User: The target is a KH-like RNA-binding domain-containing protein from Arvicolinae.

Target sequence: MRIDGVDDPNAWWRCPENFDAPLVLFIDWDQEMFVFGQRDLYLRRIEEHTNTFIQLEQWFTASGQTRVTVVGPLRVKQWLKDMFQGMSSENLYLHLLGLSMLRHVQERPLTSADLEDYFRTQS

Starting binder: MPSPRDYEEALERALEGGDLRDAYEEALEEAERLSGGLSPEEAEELYKRIMREVFRRRLRRVEAAV

Co-folded model of the target and the binder:
């Protein structure tokens, strides 16, 4: 899973466009624990699996929400946005899809093929 | 292998820039300077460490100014 490493001229951190438009969203502490684990245990692994940098700023809003800021490839940012939105959705299909996406990135890399399949099948 | 002092000086130089894009570009230049002699795996970790920390500190500065 290191095929996209330092010797790859197309490595995501070498592309300045990946830092131009951060994804910003807000989650509750319960969601943070569920996604990133206790003390953000899974944060680095999720970053590695998604080719992103993710910053968490706890207690950012008056209600105690965490601000999540993501830089990285555009398709990956959209994929992650859809994951978080699905997890909070009242639509059962979208909710279950969001949970499946979460399990995916917690356990294994999100590949270019995975992104192609996702966006092709999304209605 | 960069010393803790070399690492911190690179961060300080990158954070002198204006917006996030400027800080990113300087951080990449500093990371390339410090990566000499490292294995591919070590160099990737160094790049990510520098870029992540510049990103983290830059966002804190913006929020503090609001």
């Amino acid at each position: 899973m290191r095929i996209d490493g330092v010797d790859d001229p197309n490595a995501w951190w070498r592309c300045p466009e990946n830092f131009d438009a951060p994804l910003v969203l807000f989650i509750d502490w319960d969601q943070e624990m569920f996604v990133f684990g206790q003390r953000d245990l899974y944060l680095r692994r999720i970053e590695e699996h998604t080719n992103t940098f993710i910053q968490l700023e706890q207690w950012f809003t008056a209600s105690g929400q965490t601000r999540v800021t993501v830089v990285g490839p555009l398709r990956v940012k959209q994929w992650l946005k859809d994951m978080f939105q699905g997890m909070s959705s009242e639509n059962l299909y979208l909710h279950l899809l969001g949970l499946s996406m979460l399990r995916h990135v917690q356990e294994r890399p999100l590949t270019s093929a995975d992104l192609e399949d996702y966006f092709r099948t999304q209605s | 292998m960069p010393s803790p002092r070399d690492y911190e000086e690179a961060l300080e130089r990158a954070l002198e820039g204006g917006d996030l894009r400027d800080a990113y570009e300087e951080a990449l230049e500093e990371a390339e300077r410090l990566s000499g002699g490292l294995s591919p795996e070590e160099a990737e970790e160094l790049y990510k460490r520098i870029m992540r920390e510049v990103f983290r500190r830059r966002l804190r500065r913006v929020e503090a100014a609001v």

Model: All structures and binding effects here come from a model, with nothing measured in an experiment.

User: What does E45W/M51V do to the starting binder?

Model: The start has no reliable placement on the target, so neither residue has assignable contacts. The pair is predicted to be neutral. The binder remains unplaced, and the start stays the baseline.

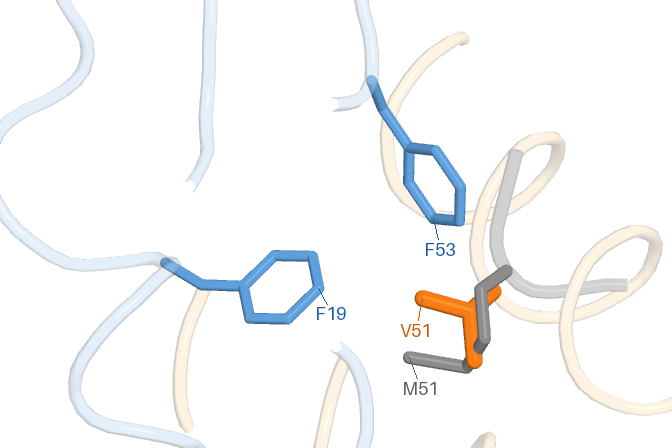
M51V near target F19 and F53, with the old side chain gray, the new one orange and target residues blue. Each close-up shows one of several predicted models, with close polar atoms joined by dashes; a bond that most other predictions lack is treated as absent in the text.

User: What about Y47F/K48R?

Model: Both sit in helix 3, again without defined contacts. This variant is predicted to be highly advantageous and becomes the baseline. F47 lies against target W13 and F19. R48 rests on target W12, forms a salt bridge with E47 and hydrogen-bonds to the T52 backbone. Removing a hydroxyl may suit the aromatic patch, and arginine offers a broader hydrogen-bonding group than lysine, but neither mutation can take sole credit.

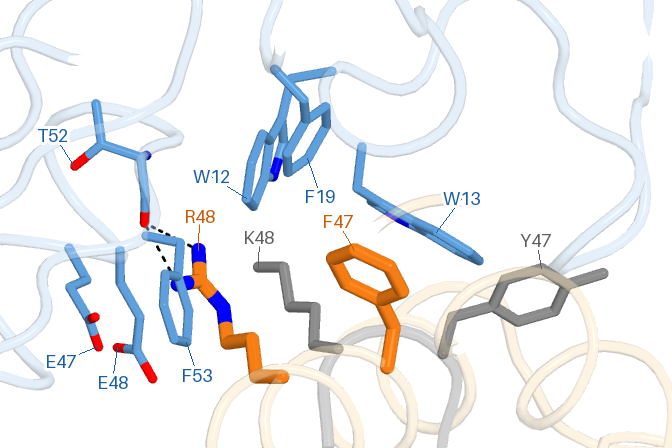
Y47F/K48R with target W12, W13, F19, E47 and T52.

User: And P4E/A43R/R48K?

Model: P4, in helix 1, has no consistent partner. A43, in helix 3, touches target G5 and W13, while R48 engages target W12, E47 and T52. The combination is predicted to be severely damaging, leaving no dependable pose. Crowding at position 43 or losing arginine's network could be responsible.

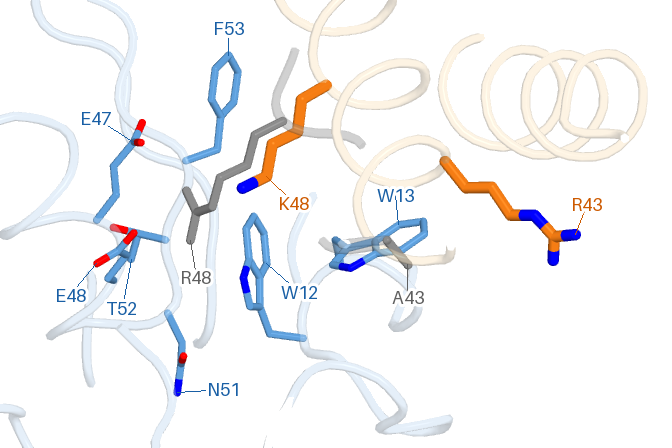
A43R/R48K with target W12, W13, E47 and T52.

User: How does L11I/F55Y fare?

Model: L11 in helix 1 grazes target V24, and F55 in helix 3 meets target Q55 and T69. Together the mutations are predicted to be very harmful. I11 has no stable contact, and Y55 adds target E57. The binder shifts, separating its Y7 from target F60 and its Y24 from target P16 and the W13 backbone. Those losses may outweigh Y24's new contact with target V71.

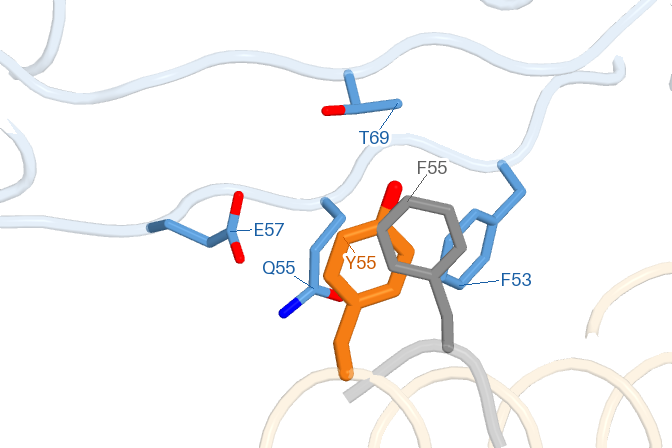
F55Y with target Q55, E57 and T69.

User: What happens with L15A/P40Y/R48A?

Model: L15 in helix 1 touches target P22, P40 in helix 3 touches target G5, and R48 bridges to target E47. This set is predicted to be strongly damaging, and placement becomes uncertain. The alanines probably remove useful contacts, while tyrosine may be too bulky.

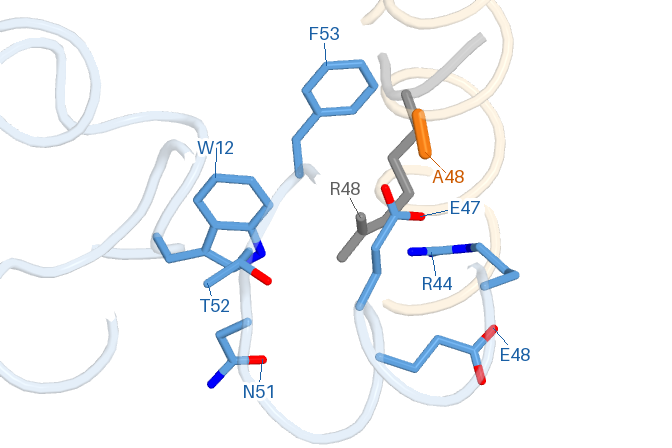
R48A with target W12, E47 and T52.

User: What about F55Y/E63M?

Model: F55 lies on target Q55 and T69, and E63, late in helix 3, brushes target R67. The pair is predicted to be helpful and joins the baseline. Y55 keeps target Q55, and M63 reaches target W59. Binder L38 gains a backbone hydrogen bond to target G5, while binder L59 leaves target R67. Methionine against tryptophan is a plausible benefit, though its effect is not isolated.

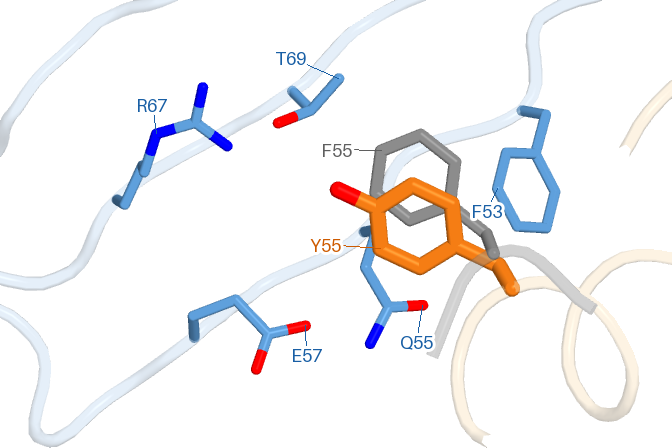
F55Y with target Q55, R67 and T69.

User: And R21D/E32D/R52F?

Model: R21 and E32 in helix 2 form salt bridges with target D20 and R14, respectively. R52 in helix 3 pairs with target E47, touches F53, and hydrogen-bonds to Q55 and the I54 backbone. Replacing them is predicted to be very harmful, with no clear pose remaining. Reversing, shortening and removing charged side chains likely disrupts these pairings.

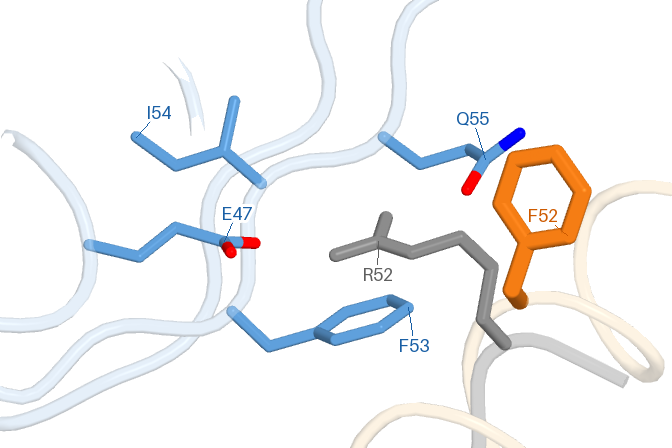
R52F overlaid on the earlier design's pose, with target E47, F53, I54 and Q55.

User: What does M51H/R52M/M63S do?

Model: Along helix 3, M51 contacts target F19 and F53, R52 bridges to target E47, and M63 meets target W59. The variant is predicted to be severely damaging and cannot be placed reliably. It may suffer both from polar groups facing aromatic surfaces and from losing the charge at 52.

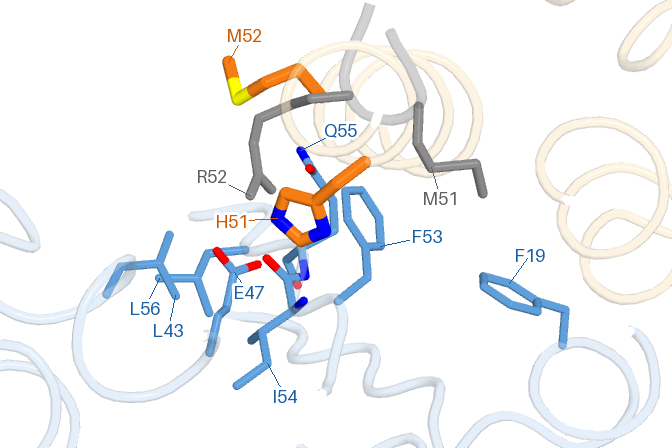
M51H/R52M overlaid on the earlier design's pose, with target F19, E47 and F53.

User: How about L11I/L20M?

Model: L11 now touches target R67, and L20 in helix 2 sits against target P22 and V71. These mutations are predicted to be highly harmful. Neither new residue holds a contact. The binder moves off target G5, and its R48 approaches target R44, which may add repulsion.

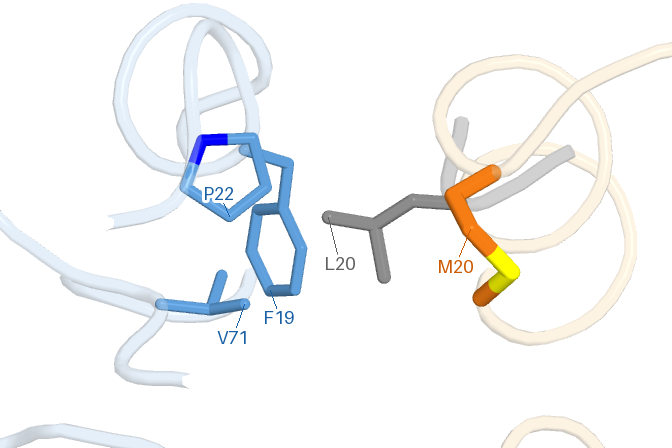
L20M with target F19, P22 and V71.

User: And R48L/M51V?

Model: R48 engages target W12, E47 and T52, while M51 covers target F19 and F53. Changing both is predicted to be very damaging, and no trustworthy pose emerges. Leucine cannot make arginine's polar bonds, and valine is shorter and less helix-friendly than methionine, so either could contribute.

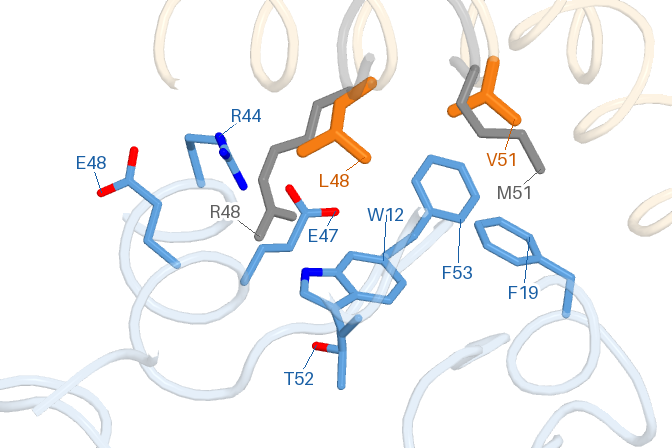
R48L/M51V with target W12, F19, E47 and F53.

User: What about F47Y/R48K?

Model: F47 rests on target W13 and F19, beside R48's network with target W12, E47 and T52. Restoring the starting residues is predicted to be strongly harmful. The defined pose disappears, supporting the pair's importance without separating their roles.

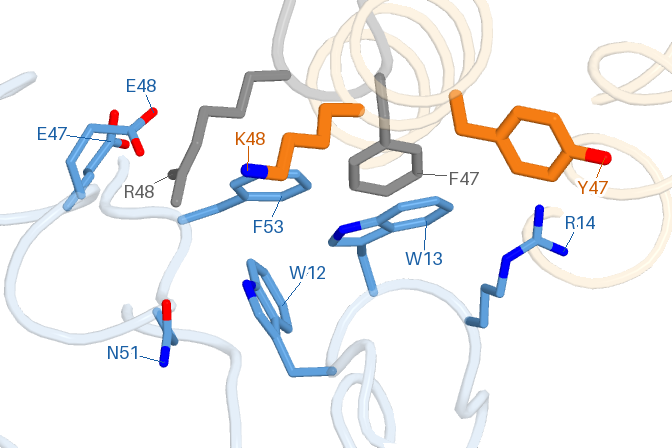
F47Y/R48K with target W12, W13 and E47.

User: How does L11I/D19L/L20M fare?

Model: L11 meets target R67, L20 meets target P22 and V71, and D19 in helix 2 has no regular partner. The trio is predicted to be highly advantageous and becomes the baseline. I11 and M20 keep those contacts, and M20 adds target F19, although binder L38 and A43 leave target G5.

L11I/L20M alone fares much worse on the same baseline, so D19L makes the difference in this combination. Yet L19 has no lasting target contact, so the contacts do not explain why. An effect on the binder's own helices is possible.

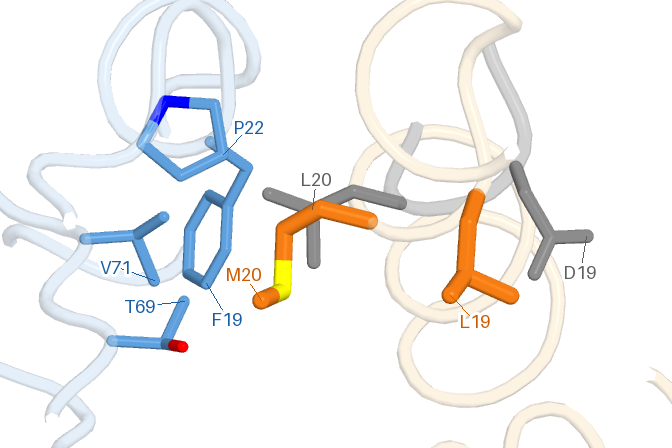
D19L/L20M with target F19, P22 and V71.

User: And P4E/M63A?

Model: P4 skims target F60 and T61, and M63 now leans on target F60. The pair is predicted to be harmless, leaving the baseline unchanged. E4 makes only glancing contacts, and A63 touches target W59 and F60, suggesting that a long side chain is optional here.

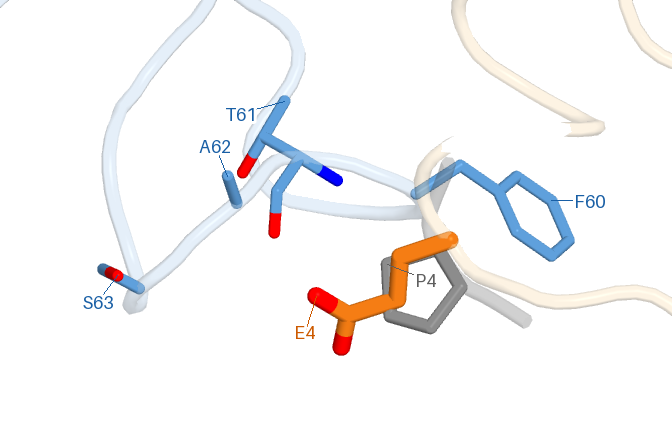
P4E with target F60, T61, A62 and S63.

User: What happens with E44A/R48Y?

Model: E44 in helix 3 hydrogen-bonds to target W12 and touches W13. R48 contacts target W12, R44, E47 and T52. This variant is predicted to be tolerated, but is not carried forward. A44 retains target W13. Y48 lacks the salt bridge but keeps arginine's neighbors, adds target F53 and hydrogen-bonds to W12 and the T52 backbone, which probably compensates.

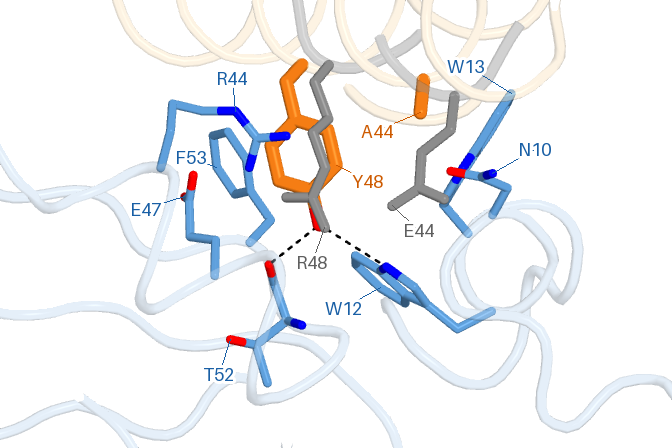
E44A/R48Y with target W12, W13, E47, T52 and F53.

User: What about I11D/Y24I?

Model: I11 touches target R67. Y24 in helix 2 nestles among target W13, P16 and F19, hydrogen-bonding to the W13 backbone. The change is predicted to be severely damaging. D11 gains a salt bridge with target R67, but I24 retains only target F19. Binder R21 and M51 also lose target P16 and F19, respectively. Losing tyrosine's ring and hydroxyl may loosen this patch, though aspartate could also hurt.

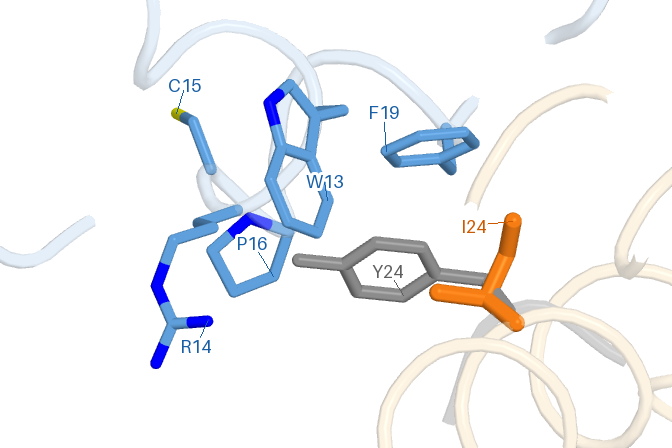
Y24I with target W13, P16 and F19.

User: And R5Y/R52K?

Model: R5 in helix 1 has no persistent contact. R52 engages target E47, F53, I54 and Q55, close to the like-charged R44. The mutations are predicted to be harmless, and the baseline stands. Y5 reaches target A62, while K52 keeps only target F53, which binder M20 now also touches. Added packing and less repulsion may offset the lost polar bonds.

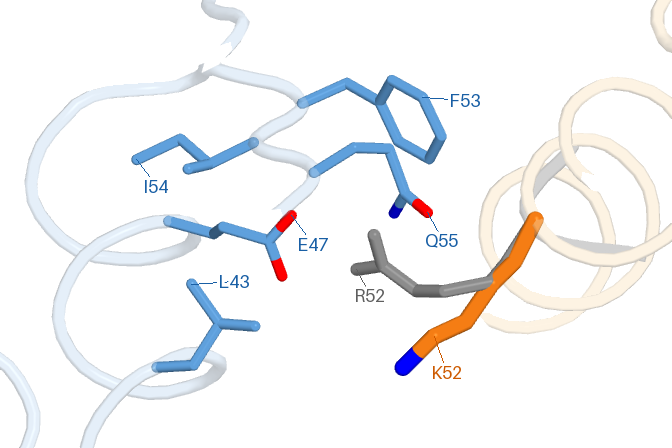
R52K with target E47, F53, I54 and Q55.

User: How does P4R/R48L/M63V fare?

Model: P4 grazes target F60 and T61, R48 engages target W12, R44, E47 and T52, and M63 meets target F60. The set is predicted to be tolerated, without displacing the baseline. R4 touches target T61, V63 keeps target F60, and L48 lies against target W12 and F53. Nonpolar contact apparently can suffice at 48 here. R48L/M51V differs in both its baseline and its accompanying mutations, so either could explain the contrast.

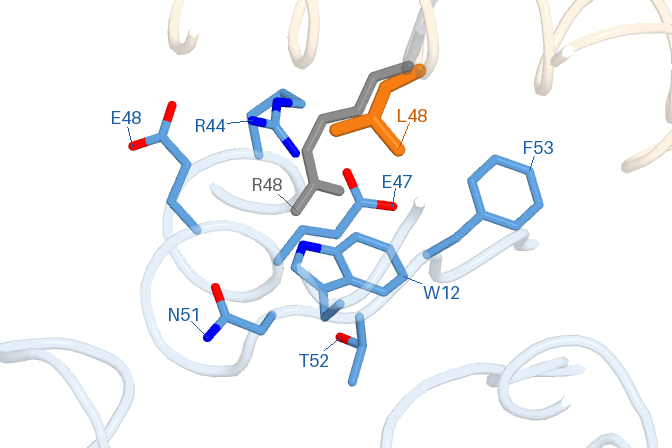
R48L with target W12, E47 and F53.

User: Which design ranks best overall, and what does this target want?

Model: The best carries L11I/D19L/L20M/Y47F/K48R/F55Y/E63M: MPSPRDYEEAIERALEGGLMRDAYEEALEEAERLSGGLSPEEAEELFRRIMREVYRRRLRRVMAAV

It ranks far above the start, with a confidently predicted interface.

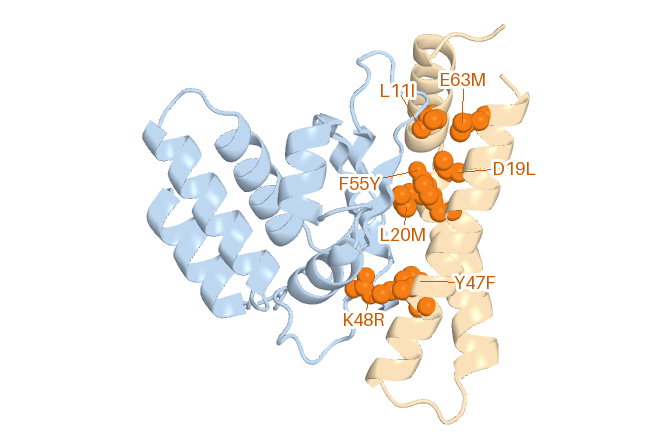
The final complex, with the target pale blue, the binder pale orange and side chains that differ from the start as orange spheres.

The predictions favor covering target W13, F19, P22 and F53 with aromatic and flexible nonpolar side chains from helices 2 and 3: binder M20, Y24, F47 and M51. The binder's I11 and M20 are favored together only alongside L19. Around this core, binder R21, E32 and R52 complement target D20, R14 and E47.

Binder position 48 favors a substantial side chain against target W12: arginine, or tyrosine or leucine in variants of the best design. Position 52 accommodates arginine or lysine, while 4 and 63 are permissive.

The predictions disfavor combinations that put lysine or alanine at 48, remove the ring at 24, replace methionine at 51 or remove the positive charge at 52, although none of these changes is assessed alone.